The antibody Fv covered a largely β-stranded face of a bacterial cold-shock protein. Exposed aromatic side chains lay in the middle of this surface, and around them were lysines, an acidic loop and a loop bearing an arginine. No experimental measurements were involved: all structures and binding effects described here were computed.

Target sequence: MKIGQVKWFNDAKGYGFIVADGEDTDVFVHFSQIVMDGFRTLKEGMRVQFEPQQHDRGVMALQVQVLDDAINAIN

Starting antibody: VH: QVQLQESGPGLVKPSETLSLTCTVSGFIVGDHDWHWVRQAPGKGLEWLGVIRKGGKTKYNTPFTSRLTISVDTSKNQFSLKLSSVTAADTAVYYCARDYQDSLDHWGQGTLVTVSS VL: EIVLTQSPDFQSVTPKEKVTITCRASQSEFNQIHWYQQKPDQSPKLLIKHDDELESGIPSRFSGSGSGTDFTLTINSLEAEDAATYYCQQDPNFRSTFGQGTKLEIK

This is the structural model for those sequences.
Amino acid sequence: MKIGQVKWFNDAKGYGFIVADGEDTDVFVHFSQIVMDGFRTLKEGMRVQFEPQQHDRGVMALQVQVLDDAINAIN
Amino acid sequence: QVQLQESGPGLVKPSETLSLTCTVSGFIVGDHDWHWVRQAPGKGLEWLGVIRKGGKTKYNTPFTSRLTISVDTSKNQFSLKLSSVTAADTAVYYCARDYQDSLDHWGQGTLVTVSS
Amino acid sequence: EIVLTQSPDFQSVTPKEKVTITCRASQSEFNQIHWYQQKPDQSPKLLIKHDDELESGIPSRFSGSGSGTDFTLTINSLEAEDAATYYCQQDPNFRSTFGQGTKLEIK
């Protein structure tokens, strides 16, 4: 279980990256791993928690949950 | 107007440290990720490293022991130091801004020659 | 480590022709490819980002496509001013750098 901030997310392509706290590591996120109702998307600056999955080329985020509901409520 | 401008000595002796500065206007240096890229004469582009917002760095593997990238927020600049240079380090050095993992703004480049 | 291999290394081209440049990644996961144009004695200029997104101010004759390991830059009707070296690049987070470059010259 790790925490990070969304670096960017492209709605049209359904993927983006998270920067993990304290590790300065870019973590790949696919929309299918975003846990939310409705359209699965992220916005730059959102705080998230996720399970890291190590791959040969980098880290993928699993079961991504948004931690800052106030940002989502405004949007 | 956005501008990135490299500056530093054009000639560096072997075994010494190559030191360059990129002066940024139009962006706040502390708010973005910044890259150094070089190009040996007649050769392709070679990525050197990045300094991220917050000060963390990533370096291309061959350079991890010799390269330091740093930021000076008071001067709105970021810098490159490459130690123990050889003739193989002769190149045009570019600074660039990262936006969403692409390099959308580049400096004009500065030639650094490593020679006795 | 990811290697980006461009093809061809060099191409002599005629204006108005369609030109295709390829970039192959050595591994299939997490690839996102950006394309740059570099004219002689100039800095690189971003053309295409994230495989297929045209950068603002870039002529629509340029397009990008591809997925997985195989990516393509297309110039639909070459102009004389398009003579340059073209580079593909992957996000450094994936231990990627630049492809070796493809030089286009006018016949």
């Amino acid at each position: 279980m790790k925490i990070g901030q969304v670096k960017w997310f492209n709605d049209a392509k359904g993927y983006g990256f998270i920067v993990a706290d304290g590790e300065d590591t870019d973590v790949f996120v696919h929309f299918s791993q975003i846990v939310m109702d409705g359209f699965r998307t992220l916005k730059e600056g959102m705080r998230v928690q996720f399970e890291p999955q190590q791959h040969d080329r980098g880290v993928m985020a699993l079961q991504v949950q948004v931690l800052d509901d106030a940002i989502n409520a405004i949007n | 107007q956005v501008q990135l401008q490299e500056s530093g000595p054009g000639l560096v002796k072997p075994s010494e440290t190559l030191s360059l500065t990129c002066t940024v206007s139009g962006f706040i240096v502390g708010d973005h990720d910044w890259h150094w890229v070089r190009q040996a004469p007649g050769k392709g582009l070679e990525w050197l490293g990045v300094i991220r917002k917050g000060g963390k760095t990533k370096y291309n593997t061959p350079f991890t022991s010799r390269l330091t990238i740093s930021v000076d927020t008071s001067k709105n600049q970021f810098s490159l130091k490459l130690s123990s240079v050889t003739a193989a380090d002769t190149a045009v050095y570019y600074c660039a801004r990262d936006y969403q993992d692409s390099l959308d703004h580049w400096g004009q480049g500065t030639l650094v020659t490593v020679s006795s | 480590e990811i290697v980006l291999t461009q093809s061809p290394d060099f191409q002599s081209v005629t204006p108005k022709e369609k030109v295709t440049i390829t970039c192959r990644a050595s591994q299939s996961e997490f690839n996102q490819i950006h394309w740059y144009q570099q004219k002689p004695d100039q800095s690189p200029k971003l053309l295409i980002k994230h495989d297929d997104e045209l950068e603002s101010g870039i002529p629509s004759r340029f397009s990008g496509s591809g997925s997985g390991t195989d990516f393509t830059l297309t110039i639909n009707s070459l102009e004389a001013e398009d003579a340059a070296t073209y580079y593909c690049q992957q996000d450094p987070n994936f231990r990627s750098t630049f492809g070796q470059g493809t030089k286009l010259e006018i016949k």

Residues are numbered sequentially along each chain, rather than by an antibody convention. Each variant was built on the baseline, the best design up to that point, and compared with it.

## Variant 1: light-chain N93->Q

The CDR-L3 mutation N93->Q left the prediction essentially unchanged. Asparagine had rested against target D26 and hydrogen-bonded to its backbone. The longer glutamine lost that bond but still touched D26 and reached target F17. Among other rearrangements, the salt bridge to target K13 passed from light-chain D52 to its neighbor D51. Gains and losses apparently balanced, and N93 stayed.

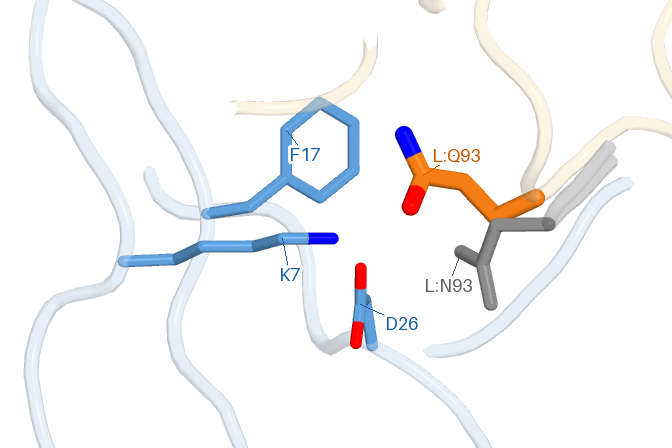
Light-chain N93->Q, with the old side chain in gray, the new one in orange, and target K7, F17 and D26 in blue. These views use one predicted model apiece and draw its polar contacts as dashes; only those that persist from model to model count as bonds in the text.

## Variant 2: light-chain S28->R

With S28->R in CDR-L1, the modelled interface improved greatly. Serine had made no steady contact, whereas arginine lay against target R57. Two arginines can stack despite their like charges, but the whole pose also shifted. Light-chain F30 and N31 gained contact with target F17, and N31 hydrogen-bonded to target D26. Heavy-chain R52 lost its salt bridge to D26 but escaped the positive charge of target K7, and light-chain Q27 left R57. The benefit may have come from this broader resettling. R28 entered the baseline.

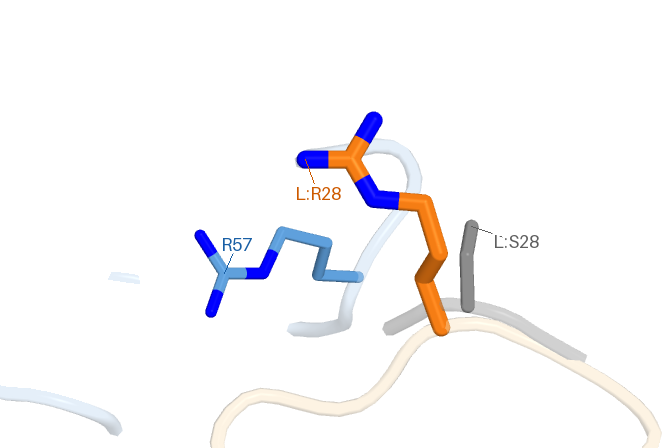
Light-chain S28->R beside target R57, with the old binder laid onto the new pose.

## Variant 3: light-chain N93->L

N93->L was strongly disfavored by the calculation. In the shifted pose, asparagine had touched target T25 and formed backbone-mediated hydrogen bonds with target D26. The leucine variant could not be placed reliably on the target, so its contacts were unknown. A purely hydrophobic side chain plausibly suited this acidic loop poorly, and the baseline kept asparagine.

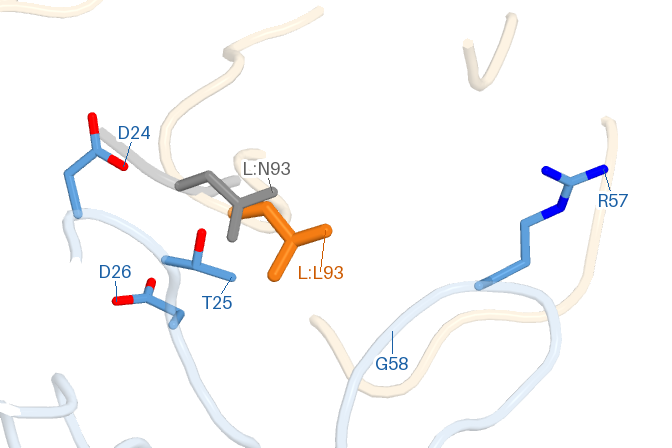
Light-chain N93->L with target D24, T25, D26, R57 and G58.

## Variant 4: light-chain F30->L/N31->Q

The CDR-L1 pair F30->L/N31->Q came out far behind in the prediction and was dropped. F30 had nestled among target F17, F28, R57, G58 and M60, and leucine no longer reached G58 or M60. Glutamine preserved the contact of N31 with target F17 and its hydrogen bond to target D26. Loss of the broad aromatic ring was the likelier cause, although neither mutation was tested alone.

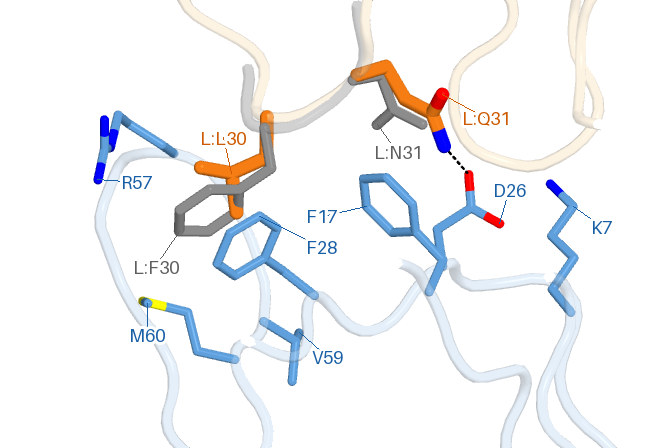
Light-chain F30->L/N31->Q amid target residues including F17, D26, F28, R57 and M60.

## Variant 5: light-chain F94->V

F94->V in CDR-L3 was predicted to destabilize the complex severely. Phenylalanine had spanned target K7, V19 and D24, while valine only grazed target D26. Light-chain N31 and N93 lost their hydrogen bonds to D26. Heavy-chain R52 bonded to D26 and the D24 backbone, but again sat near the like charge of K7. The large ring seemed to support the surrounding polar network as well as fill space, and it was retained.

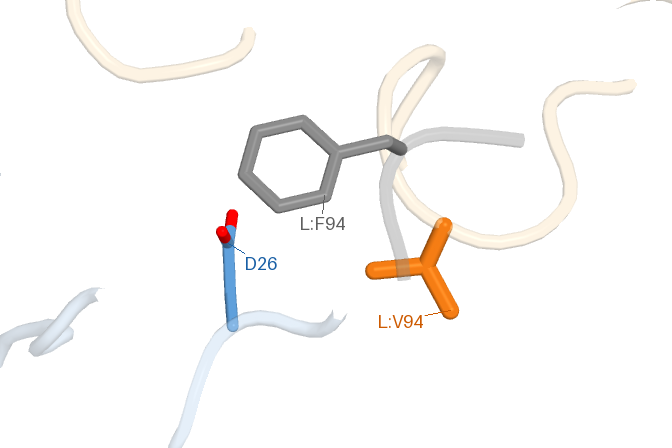
Light-chain F94->V near target D26, with the old binder laid onto the new pose.

## Variant 6: heavy-chain Q100->M

The calculation was indifferent to Q100->M in CDR-H3. Glutamine had leaned on target W8, and methionine, similarly long and flexible, did the same. The contact evidently did not need the amide group, and the baseline stood.

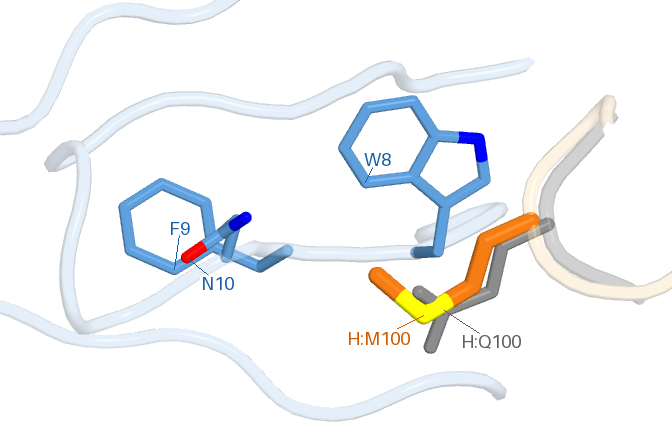
Heavy-chain Q100->M next to target W8, F9 and N10.

## Variant 7: light-chain Q32->Y

The modelled interface deteriorated with Q32->Y in CDR-L1. Glutamine had both touched target Y15 and hydrogen-bonded to it, but tyrosine kept only the packing. An aromatic partner might seem natural for Y15, yet the ring found no new neighbors and may have been too bulky for this position. The mutation was set aside.

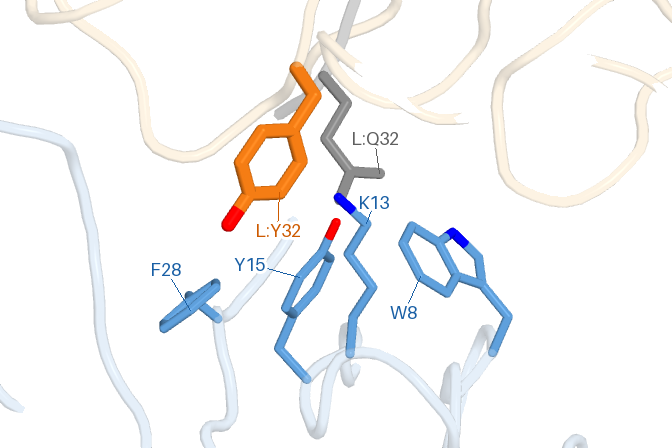
Light-chain Q32->Y with target W8, K13, Y15 and F28.

## Variant 8: light-chain E29->T

E29->T in CDR-L1 was favored by the calculation and joined the baseline. Since the pose shift, glutamate had only brushed target R57, without forming a salt bridge. Threonine made a backbone hydrogen bond to R57. Because this bond used the main chain, the shorter, uncharged side chain probably helped indirectly, by letting the loop settle against the target.

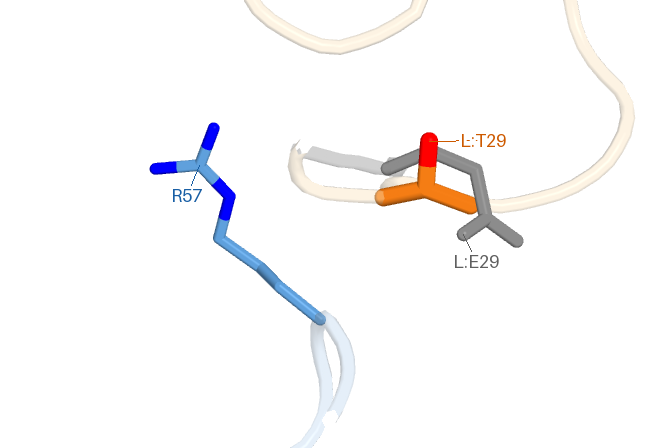
Light-chain E29->T beside target R57.

## Variant 9: heavy-chain Q100->W

Q100->W came out level with the baseline in the prediction. Where glutamine had touched only target W8, tryptophan extended to target F9 and N10. The contacts did not explain why this wider footprint brought no benefit. Q100 remained.

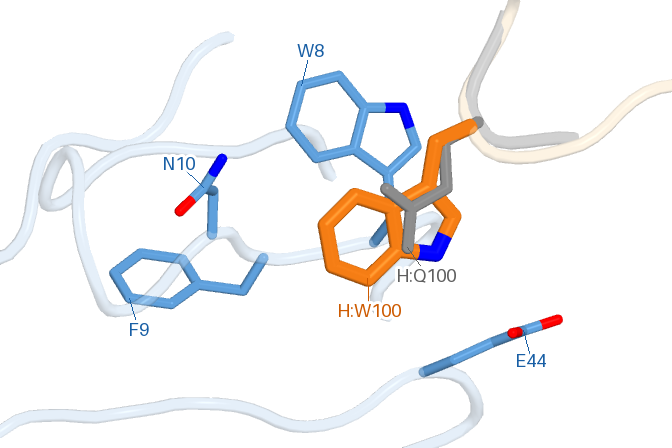
Heavy-chain Q100->W with target W8, F9, N10 and E44.

## Variant 10: light-chain N93->H

N93->H was neither favored nor disfavored by the calculation, and it was not adopted. Histidine reproduced the contact of asparagine with target T25 and its hydrogen bonding with target D26, and added packing against D26. Taken with the glutamine and leucine variants, this suggested that the position accepted several shapes as long as the side chain was polar.

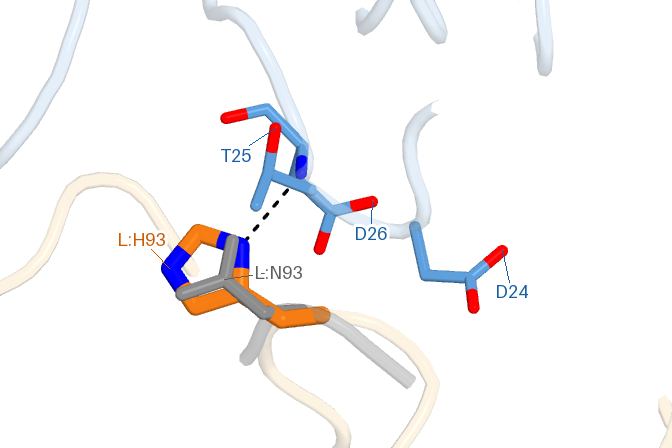
Light-chain N93->H alongside target D24, T25 and D26.

## Variant 11: light-chain E53->D

Predicted stability held steady after E53->D in CDR-L2. Glutamate had hydrogen-bonded to target N10 and lain along target K13, forming a salt bridge with it. The shorter aspartate kept only the salt bridge, which suggested that the extra reach contributed little. The baseline kept E53.

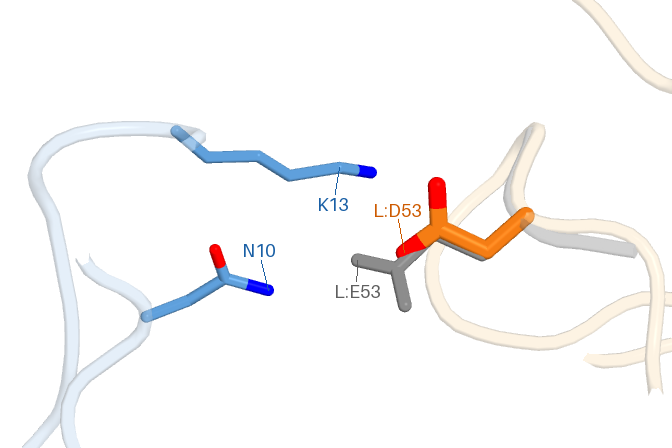
Light-chain E53->D near target N10 and K13.

## Variant 12: light-chain H50->I

H50->I, also in CDR-L2, made no appreciable difference to the prediction. Histidine had contacted target W8 and made a backbone hydrogen bond to target K13. Isoleucine instead packed against target K13 and Y15, and light-chain E53 lost its salt bridge to K13. New nonpolar contact may have offset the polar losses, but H50 stayed in place.

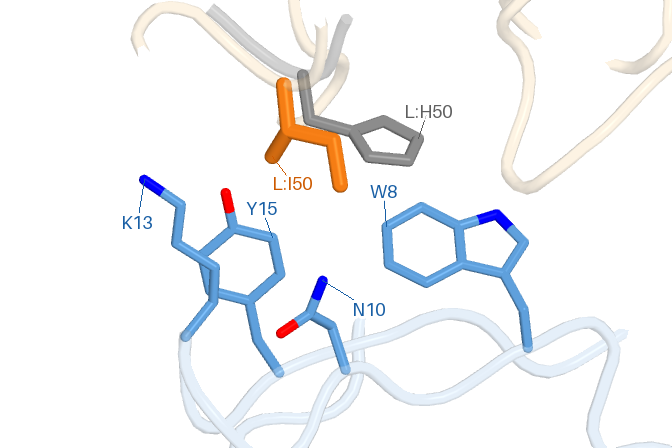
Light-chain H50->I among target W8, N10, K13 and Y15.

## Variant 13: heavy-chain K56->R/light-chain Q32->P

Together, heavy-chain K56->R/light-chain Q32->P were predicted to stabilize the complex. In CDR-H2, lysine had only skimmed target G22 and E23, whereas arginine formed a salt bridge with target D24. In CDR-L1, glutamine had by now been resting on target W8 and Y15, and proline sat against W8 and F17. Light-chain H50 gained a hydrogen bond to target N10, while light-chain E53 lost its salt bridge to target K13.

Arginine's broad charged group pairs well with a carboxylate, and proline's compact ring often fits against aromatic faces. Either could have supplied the gain, since they were not tested separately. Both were carried forward.

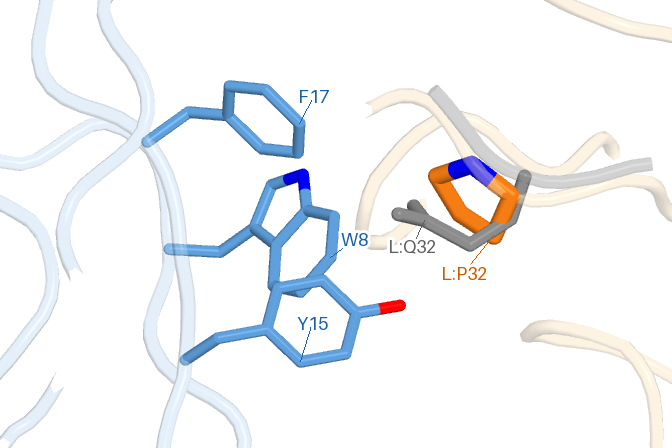
Light-chain Q32->P with target W8, Y15 and F17.

## Variant 14: heavy-chain K58->R

K58->R in CDR-H2 roughly tied with the baseline in the calculation. Lysine already formed a salt bridge with target D24, and arginine kept it while adding some packing. Either positive side chain appeared sufficient, so K58 remained.

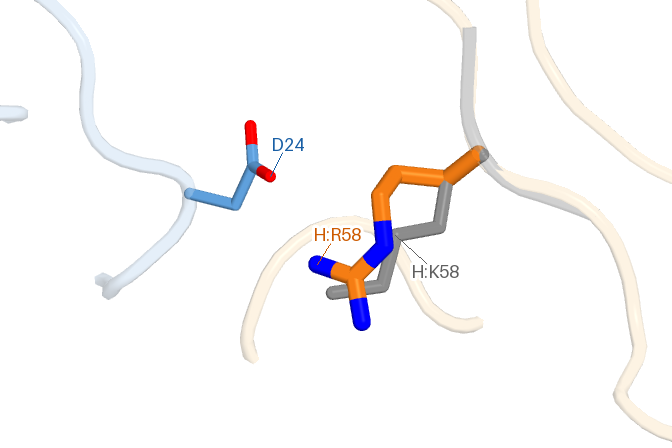
Heavy-chain K58->R beside target D24.

## Variant 15: light-chain T29->G

The modelled interface neither improved nor deteriorated with T29->G. Glycine, which has no side chain, made the same backbone hydrogen bond to target R57 as threonine. This supported the idea that the main chain did the work here. Threonine stayed in the baseline.

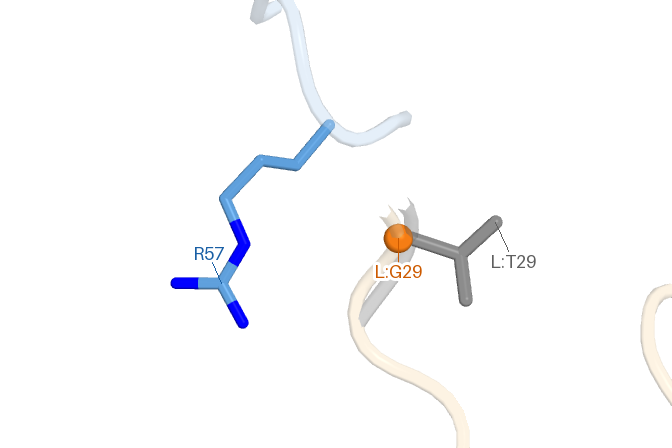
Light-chain T29->G next to target R57.

## Variant 16: light-chain D52->F

D52->F in CDR-L2 came out behind in the prediction and was not kept. Aspartate had formed a salt bridge with target K13, which phenylalanine scarcely reached. The hydrogen bond from light-chain H50 to target N10 also disappeared. The ring probably offered too little packing to repay these polar losses.

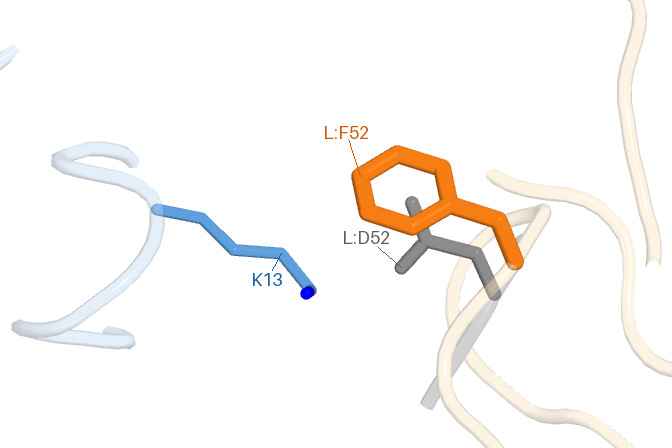
Light-chain D52->F near target K13.

## The resulting design

The best design was variant 13, which carried heavy-chain K56->R and light-chain S28->R/E29->T/Q32->P. It came out far ahead of the starting antibody in the prediction, and its interface was modelled with confidence.

Final antibody: VH: QVQLQESGPGLVKPSETLSLTCTVSGFIVGDHDWHWVRQAPGKGLEWLGVIRKGGRTKYNTPFTSRLTISVDTSKNQFSLKLSSVTAADTAVYYCARDYQDSLDHWGQGTLVTVSS VL: EIVLTQSPDFQSVTPKEKVTITCRASQRTFNPIHWYQQKPDQSPKLLIKHDDELESGIPSRFSGSGSGTDFTLTINSLEAEDAATYYCQQDPNFRSTFGQGTKLEIK

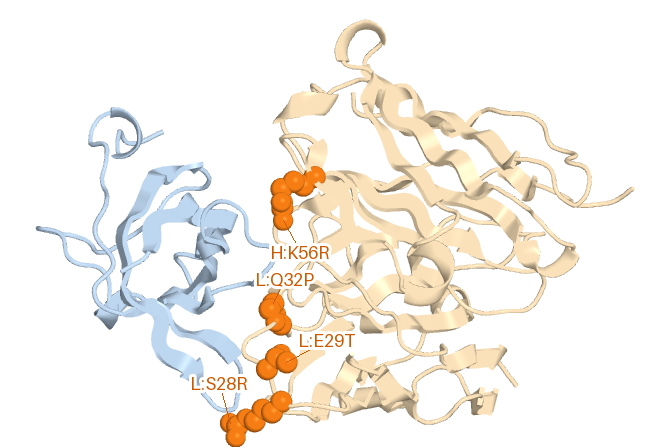
The whole final complex, with the target in pale blue, the binder in pale orange and the side chains that differ from the start as orange spheres.

## What the predictions favored

The predictions favored large aromatic side chains at light-chain 30, against target F17, F28 and M60, and at light-chain 94, against target K7 and V19. In CDR-L1 they also preferred arginine at 28 and a small residue at 29 whose backbone could bond to target R57. Proline at light-chain 32, over target W8 and F17, was favored in combination with arginine at heavy-chain 56.

Around this center, the favored design matched the target's charges. Positive side chains at heavy-chain 52, 56 and 58 surrounded target D24, heavy-chain K53 met target E44, heavy-chain D101 paired with target K7, and light-chain D52 paired with target K13. Light-chain 93 did best with a polar side chain beside target D26. Heavy-chain 100 and light-chain 50 and 53 tolerated the replacements tried but gained nothing from them.

The calculations argued against shrinking light-chain F94, placing leucine at light-chain 93 or tyrosine at light-chain 32, and trading the charge of light-chain D52 for a hydrophobic ring. They also cautioned against shrinking light-chain F30, although that evidence came from a double mutation.